The target, tRNA pseudouridine synthase A from Spiroplasma (possibly one domain of it): MYYYLFTIQYDGTDFCGWAKQKGQPTIQGELELAISRVARNSVFRVVGASKTDSGVHAFDQKAWIELNFQPNVEGFLKALNRSLPLGIQVTNVEEISKDFRVRNCKEKTYEYKINLGQNNVFENRFYYLPKKALDLDKLKESLGLFVGTHDFFNFSGLKTEEKEMIETLRTINSIESDLNDDIFKITFKAKGFIRYQIRMIIGACLAYSLDKIDLDKIKRVLNLEEDKMPFIANPEGLMLKKIKY

The starting binder, a nanobody (VHH): EVQLLESGGGEVQPGGSLRLSCAASGFTFSSAMTSWYRQAPGKQREWVSTIGKSGLLHYAESVKGRFTISRDNAKNTLYLQMSSLRAEDTAVYYCAAWGPPDADSDFSLLSGLDYWGQGTLVTVKP

Folding the sequences together gives this model.
Amino acid sequence: MYYYLFTIQYDGTDFCGWAKQKGQPTIQGELELAISRVARNSVFRVVGASKTDSGVHAFDQKAWIELNFQPNVEGFLKALNRSLPLGIQVTNVEEISKDFRVRNCKEKTYEYKINLGQNNVFENRFYYLPKKALDLDKLKESLGLFVGTHDFFNFSGLKTEEKEMIETLRTINSIESDLNDDIFKITFKAKGFIRYQIRMIIGACLAYSLDKIDLDKIKRVLNLEEDKMPFIANPEGLMLKKIKY
Amino acid sequence: EVQLLESGGGEVQPGGSLRLSCAASGFTFSSAMTSWYRQAPGKQREWVSTIGKSGLLHYAESVKGRFTISRDNAKNTLYLQMSSLRAEDTAVYYCAAWGPPDADSDFSLLSGLDYWGQGTLVTVKP
């Protein structure tokens, strides 16, 4: 068996997320179909580094790939990209050991883009365009609450029965923001995130910036004094930007 | 309140055709990922076809060339045109949609990320 690390970019707009589900249009599913078309009768396995939600994009998704043959890497990459939908591209293939743990990374970087200016018809698949004016000072203030170590159960899509099997005590290393050419970009760095975590954090902060909730509500939910935050940001603004090993 | 209502099911001979409809209220199909699923008796629910947010069409291998998914935005209705029907196509067919319901809010609710209809029965006689 031969082992490779794929770097994958994708526009998530028309896909039901990364993770393969029975026949649904997923990024992993399309990649596996492409491998099957290019390498008929091959035996292979695909493991993604991060399970991105439906509609979420990636610049730097990584996948551990097990093959029962040793391809010409350059030719294999080109053939796969011809077979993949235009919204999915393998940008790099490198040989790795079978012991490489693709989900055991040092840090993941996600970016969430909000367009505060005019709609750009050439980029609008990759940012969130708000319908109401946002209070950026409130947005920045509330984002700061989530830096560091917290129990993020109530900022996750996890069900109660899943809590016993999935660690919800997580550390967000940084949440930084900048505004450039009317694009407000929020950058999250952590070793890993739980299902919906980033989008629920942003959803709460958007709700606060729109005066739907107060800051104390966010603090109480984060301290597990109230049930799950009900707000979740739309996925089109979110991109998996970098995975560091 | 979001509701998805399927119709157009019934009995049909092998090789026959049916057109399923799914009318939405409280939800706008034109900006959402929308799908058909089916569940045969004693079997798990399986995916049939999807229209992505940008209009890209997807079909399960078992229905390619026989089924056509479409959407009428003016009527806010999803369709499944089924032809060359076989006994194994007998199932309850479900309409499903994912995404924010409509334009009143700058965010979705966690409880409202996906919506399902109650289903319409298609029976293909042996």
């Amino acid at each position: 068996m031969y082992y490779y690390l794929f770097t994958i970019q994708y526009d998530g707009t028309d896909f039901c997320g990364w993770a393969k589900q029975k026949g649904q249009p997923t990024i992993q599913g399309e990649l596996e179909l492409a491998i099957s078309r290019v390498a008929r009768n091959s035996v292979f396995r695909v493991v993604g580094a991060s399970k991105t939600d439906s509609g979420v994009h990636a610049f730097d998704q990584k996948a551990w790939i097990e093959l029962n043959f040793q391809p010409n890497v350059e030719g294999f990459l080109k053939a796969l990209n011809r077979s993949l939908p235009l919204g999915i591209q393998v940008t790099n293939v490198e040989e790795i050991s079978k012991d490489f743990r693709v989900r055991n990374c040092k840090e993941k970087t996600y970016e969430y883009k909000i367009n505060l200016g005019q709609n750009n018809v050439f980029e609008n698949r990759f940012y969130y365009l708000p319908k109401k004016a946002l209070d950026l000072d409130k947005l920045k203030e509330s984002l700061g609450l989530f830096v560091g170590t917290h129990d993020f159960f109530n900022f996750s899509g996890l069900k109660t029965e899943e809590k016993e099997m999935i660690e919800t005590l997580r550390t967000i290393n940084s949440i930084e923001s900048d505004l450039n050419d009317d694009i407000f970009k929020i950058t999250f760095k952590a070793k890993g995130f739980i299902r919906y975590q980033i989008r629920m954090i942003i959803g709460a902060c958007l709700a606060y910036s729109l005066d739907k909730i107060d800051l104390d509500k966010i603090k109480r939910v984060l301290n597990l004094e109230e049930d799950k935050m009900p707000f979740i940001a739309n996925p089109e603004g979110l991109m998996l930007k970098k995975i560091k090993y | 309140e979001v509701q998805l209502l399927e119709s157009g099911g019934g009995e049909v001979q092998p090789g026959g055709s049916l057109r399923l409809s799914c009318a939405a209220s409280g939800f706008t199909f034109s900006s959402a990922m929308t799908s058909w699923y089916r569940q045969a008796p004693g079997k798990q629910r399986e995916w049939v076809s999807t229209i992505g947010k940008s209009g890209l069409l997807h079909y399960a291998e078992s229905v390619k060339g026989r089924f056509t998914i479409s959407r009428d935005n003016a009527k806010n209705t999803l369709y499944l045109q089924m032809s060359s029907l076989r006994a194994e196509d007998t199932a309850v067919y479900y309409c499903a949609a994912w995404g924010p319901p409509d334009a009143d809010s700058d965010f979705s609710l966690l409880s409202g990320l996906d919506y399902w209809g109650q289903g319409t029965l298609v029976t293909v006689k042996p």

Residues are numbered sequentially along each chain, not by an antibody scheme. The site had two main parts. Target loop residues T13–C16 and G23–P25 met the binder's CDR1, CDR2 and framework. Binder CDR3 lay against target Y128–K132 and a largely nonpolar surface that included Y196, M200, A207, L210 and P230–I232.

All structures and outcomes were predictions, with no experimental measurements behind them. Each variant was made from, and compared with, the best design so far, called the reference.

## Variant 1: G52H

Binder G52, in CDR2, only grazed target D14. Its replacement with histidine sent computed binding sharply down. No reliable pose emerged, but one inference is that the ring found no room where glycine had lain against the target loop.

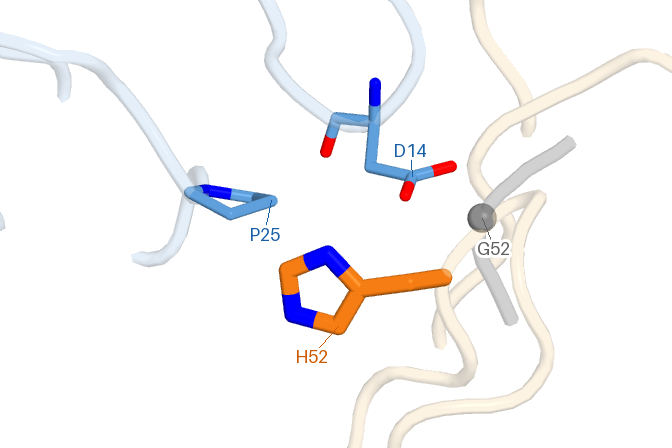
G52H near target D14 and P25, with the old side chain gray, the new one orange and target residues blue. Each close-up shows one of several predicted models, with close polar atoms joined by dashes; a bond that most other predictions lack is treated as absent in the text.

## Variant 2: H58I and L113F

Binder H58 in CDR2 rested on target F15 and P25, and binder L113 in CDR3 on target Y196 and I232. Together, H58I and L113F brought a large predicted loss. The complex could not be modelled with confidence. Both new side chains were hydrophobic, so shape may have mattered, although neither replacement was tested alone.

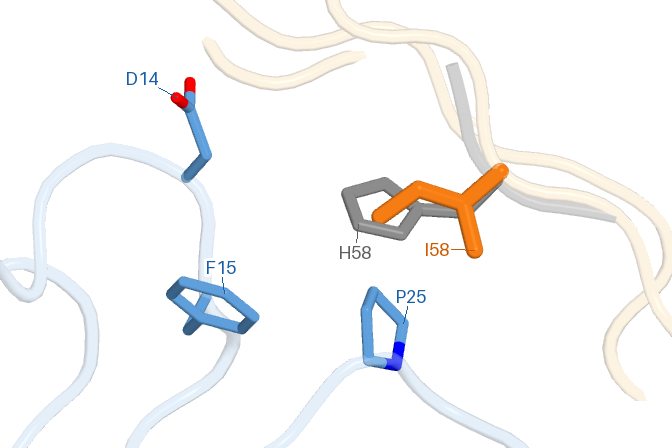
H58I, laid onto the earlier design's pose, with target D14, F15 and P25.

## Variant 3: M33K and P100N

M33K replaced a CDR1 methionine packed against target D14, F15 and C16, while P100N replaced a CDR3 proline that skimmed target N234. The variant was predicted to bind far worse, and its placement was uncertain. Burying a lysine charge or loosening CDR3 could each have contributed.

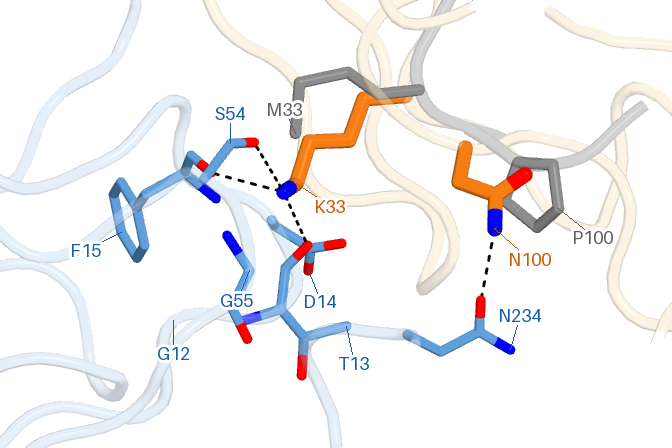
M33K and P100N, with target residues including D14, F15 and N234.

## Variant 4: G52K and L56R

Two basic side chains entered CDR2 beside target D14, which binder G52 had scarcely touched and binder L56 had leaned on. Computed binding went down steeply, leaving no dependable pose. The nearby acid did not rescue these positive charges, perhaps because of crowding at binder position 52, though L56R may have shared the cost.

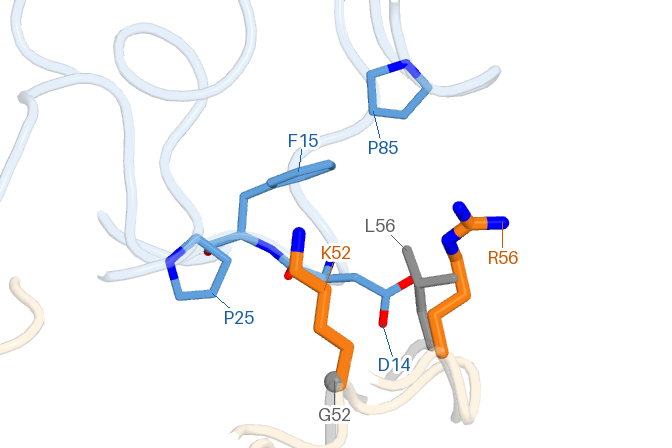
G52K and L56R, laid onto the earlier design's pose, with target D14, F15, P25 and P85.

## Variant 5: G52V

The binder glycine next to target D14 was replaced with valine, which is compact and uncharged. The predicted loss was large, and no contacts could be assigned with confidence. Given the histidine and lysine results, the position probably needed glycine's small size or its backbone freedom.

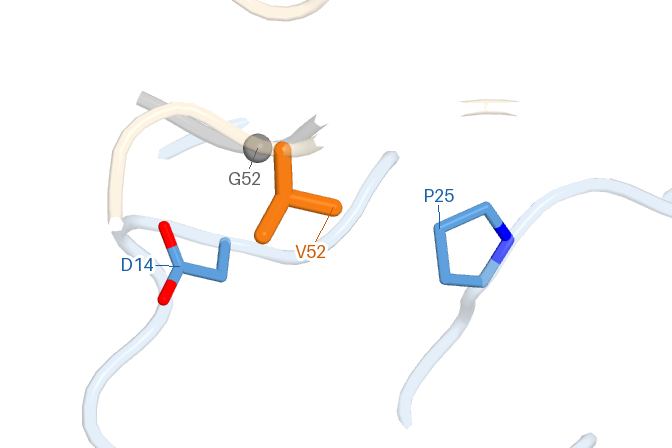
G52V beside target D14 and P25.

## Variant 6: T50I and F107L

T50I changed a CDR2 residue lying on target P25. F107L changed a CDR3 ring seated among target A207, L210, K212 and F231. The pair was predicted to bind worse.

Binder I50 still met target P25. Binder L107 kept the nonpolar partners and reached target L206, but lost K212, while binder D106 came away from target L210. Leucine may have filled this surface less well than the ring, but its effect was not separated from that of T50I.

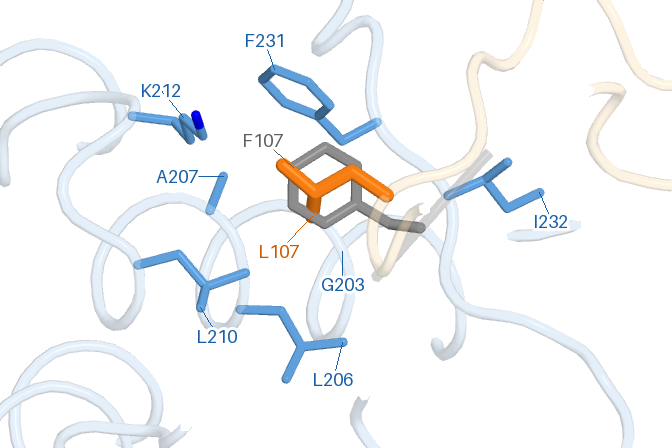
F107L among target L206, A207, L210, K212 and F231.

## Variant 7: K53G and A103Y

Binder K53, which lay against target T13 and hydrogen-bonded through its backbone to target D14, became glycine. Binder A103, in marginal contact with target K131, became tyrosine. A large predicted loss followed, with no trustworthy pose to explain it. A floppier CDR2 and excess bulk in CDR3 were both possible causes.

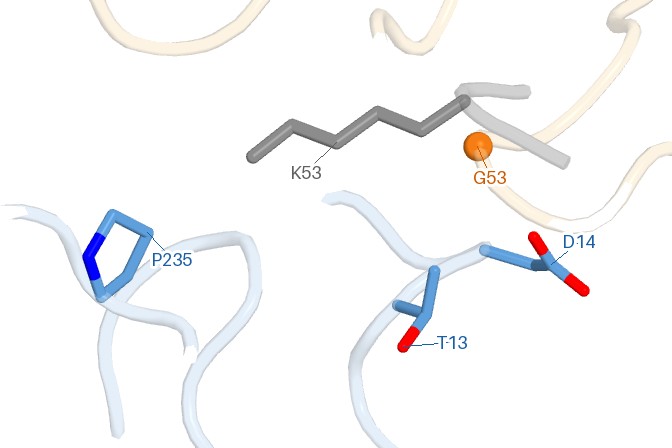
K53G with target T13, D14 and P235.

## Variant 8: L109Y

In CDR3, binder L109 packed against target F231. With tyrosine in its place, computed binding went up, and this variant succeeded the starting design as the reference.

Y109 kept the same partner, and binder framework residue Y37 gained packing against target Q24. Since the replacement was made alone, the gain belonged to it, plausibly because an aromatic ring matched the target's phenylalanine better than a branched chain did.

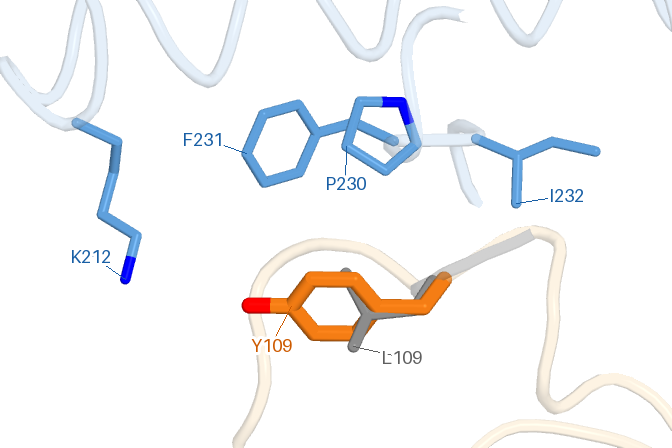
L109Y with target K212, P230, F231 and I232.

## Variant 9: G55D and S108R

G55D altered a CDR2 glycine at the fringe of target D14. S108R altered a CDR3 serine that made a backbone-to-backbone hydrogen bond with target I232 and also hydrogen-bonded to target N234. The result was a predicted loss.

Binder R108 preserved those bonds and packed against target I232 and P235, but brought its positive charge close to target R199. Binder D55 hardly touched target D14, itself an acid. Repulsion at either position may have outweighed the added packing.

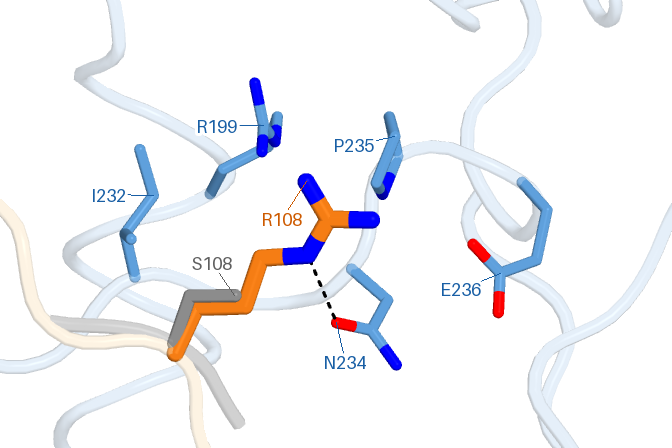
S108R with target R199, I232, N234, P235 and E236.

## Variant 10: W98D

Aspartate replaced binder W98, a CDR3 residue in only glancing contact with target Q24. Computed binding went down. Binder D98 nevertheless formed a hydrogen bond to target S54, and the backbone of binder A103 gained one to target K131. These contacts did not explain the loss; the tryptophan may have supported the binder's own loop.

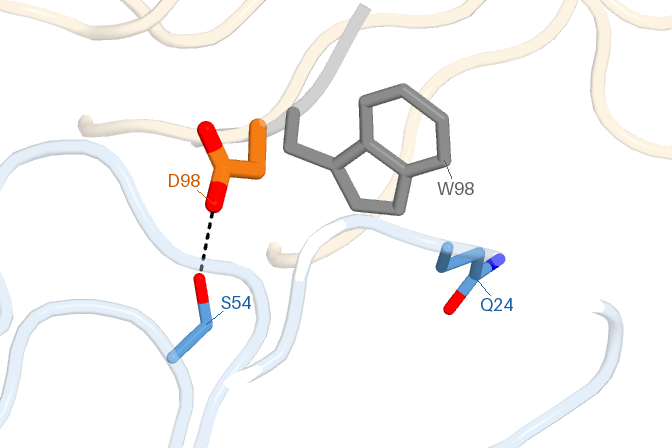
W98D with target Q24 and S54.

## Variant 11: D106N and L110T

Binder D106 nestled against target Y128, P130 and K131, hydrogen-bonding to Y128 and to the backbone of K131 and K132. Binder L110 covered target Y196 and M200 and paired its backbone with that of target P230. With D106N and L110T, the design was predicted to bind far worse and could not be placed reliably.

Asparagine accepts hydrogen bonds less strongly than aspartate, and threonine offers less nonpolar surface than leucine. Either change could have undermined CDR3's hold.

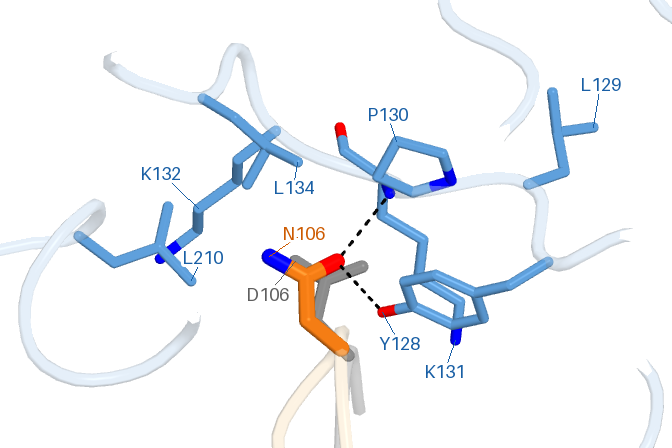
D106N with target Y128, P130, K131, K132 and L210.

## Variant 12: D104I

Binder D104, which just brushed target K131, was changed to isoleucine. This single replacement caused a large predicted loss. I104 made similarly faint contact, while binder D106 stopped packing against target Y128. So small a shift hardly accounted for the outcome, but the aspartate may have shaped CDR3 or complemented the target's nearby lysines.

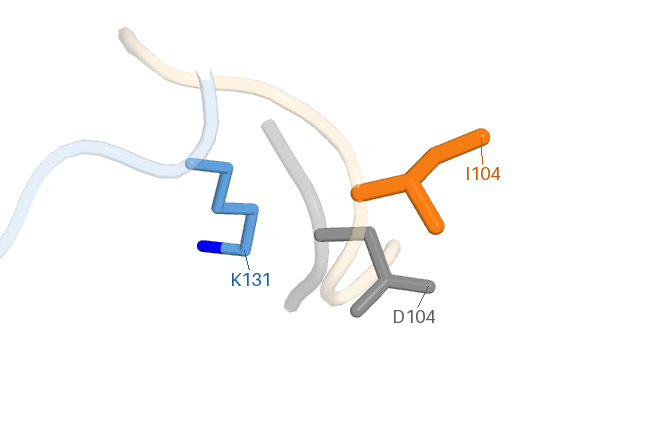
D104I beside target K131.

## Variant 13: S105E and S108M

S105E replaced a binder serine that lightly touched target K131 and N234, and S108M replaced the one hydrogen-bonded to target I232 and N234. The variant was predicted to bind better and became the reference, carrying L109Y with it.

Binder E105 formed a salt bridge with target K212. Binder M108 kept the backbone bond to target I232 and traded the hydrogen bond to N234 for packing. Binder Y37 lost its packing against target Q24, and binder D106 its backbone bond to target Y128. The new ion pair may have helped, as may a side chain that packed without bringing a charge near target R199; the two effects were not separated.

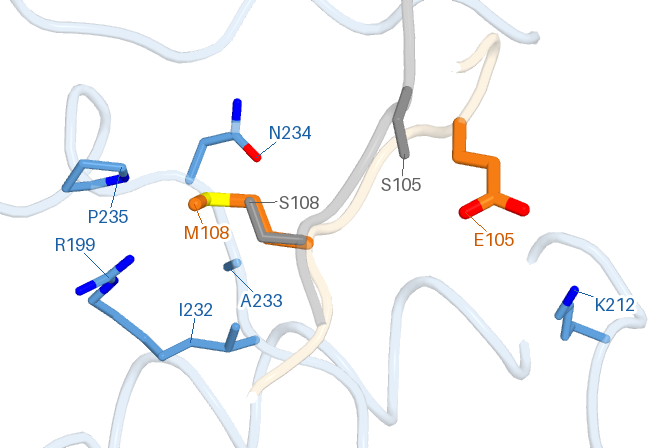
S108M and S105E with target R199, K212, I232 and N234.

## Variant 14: S54G and P101R

Binder S54 hydrogen-bonded to target D14 and R125, with a further backbone bond to D14, whereas binder P101 had no lasting target contact. S54G and P101R together yielded a predicted gain, and both were retained.

Binder G54 kept only the backbone bond, and its neighbour G55 gained one to target D14. Binder R101 lay against target N234 and formed a salt bridge with target E236. Glycine may have let CDR2 settle around D14, or the new charge pair may have supplied the gain.

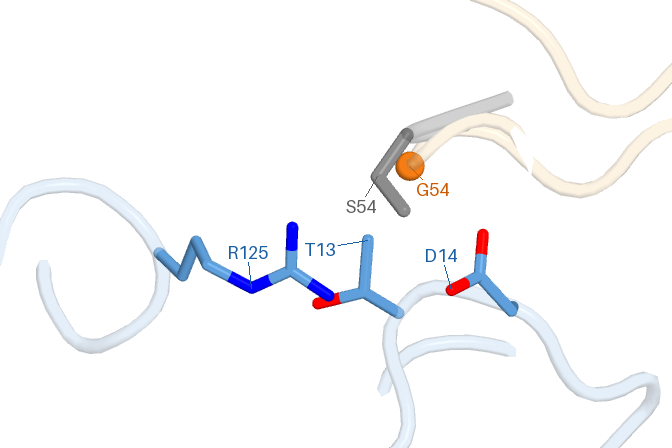
S54G with target T13, D14 and R125.

## The resulting design

The best design was variant 14, which carried S54G, P101R, S105E, S108M and L109Y and was predicted to bind far better than the start.

Its sequence: EVQLLESGGGEVQPGGSLRLSCAASGFTFSSAMTSWYRQAPGKQREWVSTIGKGGLLHYAESVKGRFTISRDNAKNTLYLQMSSLRAEDTAVYYCAAWGPRDADEDFMYLSGLDYWGQGTLVTVKP

Its interface was modelled with confidence and preserved both parts of the site. It also showed a salt bridge from binder K53 to target E236 and a hydrogen bond from binder Q44 to target K22.

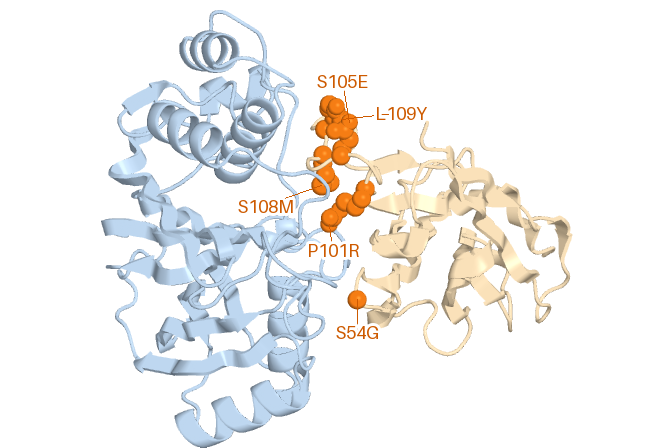
The whole final complex, with the target pale blue, the binder pale orange and side chains that differ from the start as orange spheres.

## What the predictions favored

Around target D14, the predictions favored a compact CDR2, with glycine at binder position 52 and backbone hydrogen bonds from positions 53–55. Binder M33, W47, T50 and H58 packed against the adjoining target loops, and binder Y37 hydrogen-bonded to target Q24.

In CDR3, they favored keeping D104, and keeping D106 against target Y128–K132. Nonpolar side chains carried the neighbouring surface: aromatic rings at binder 107 and 109 against target F231, and leucines at 110 and 113 against target Y196. Binder 108 paired its backbone with target I232 and accommodated an uncharged methionine. The added charges that survived faced opposite ones, with glutamate at binder 105 meeting target K212 and arginine at 101 meeting target E236, although neither was tested alone.

The predictions argued most directly against a side chain at binder 52, aspartate in place of W98, and isoleucine in place of D104. Paired replacements also suggested avoiding a charge at binder 33, smaller residues at 107 or 110, and a positive charge beside target R199.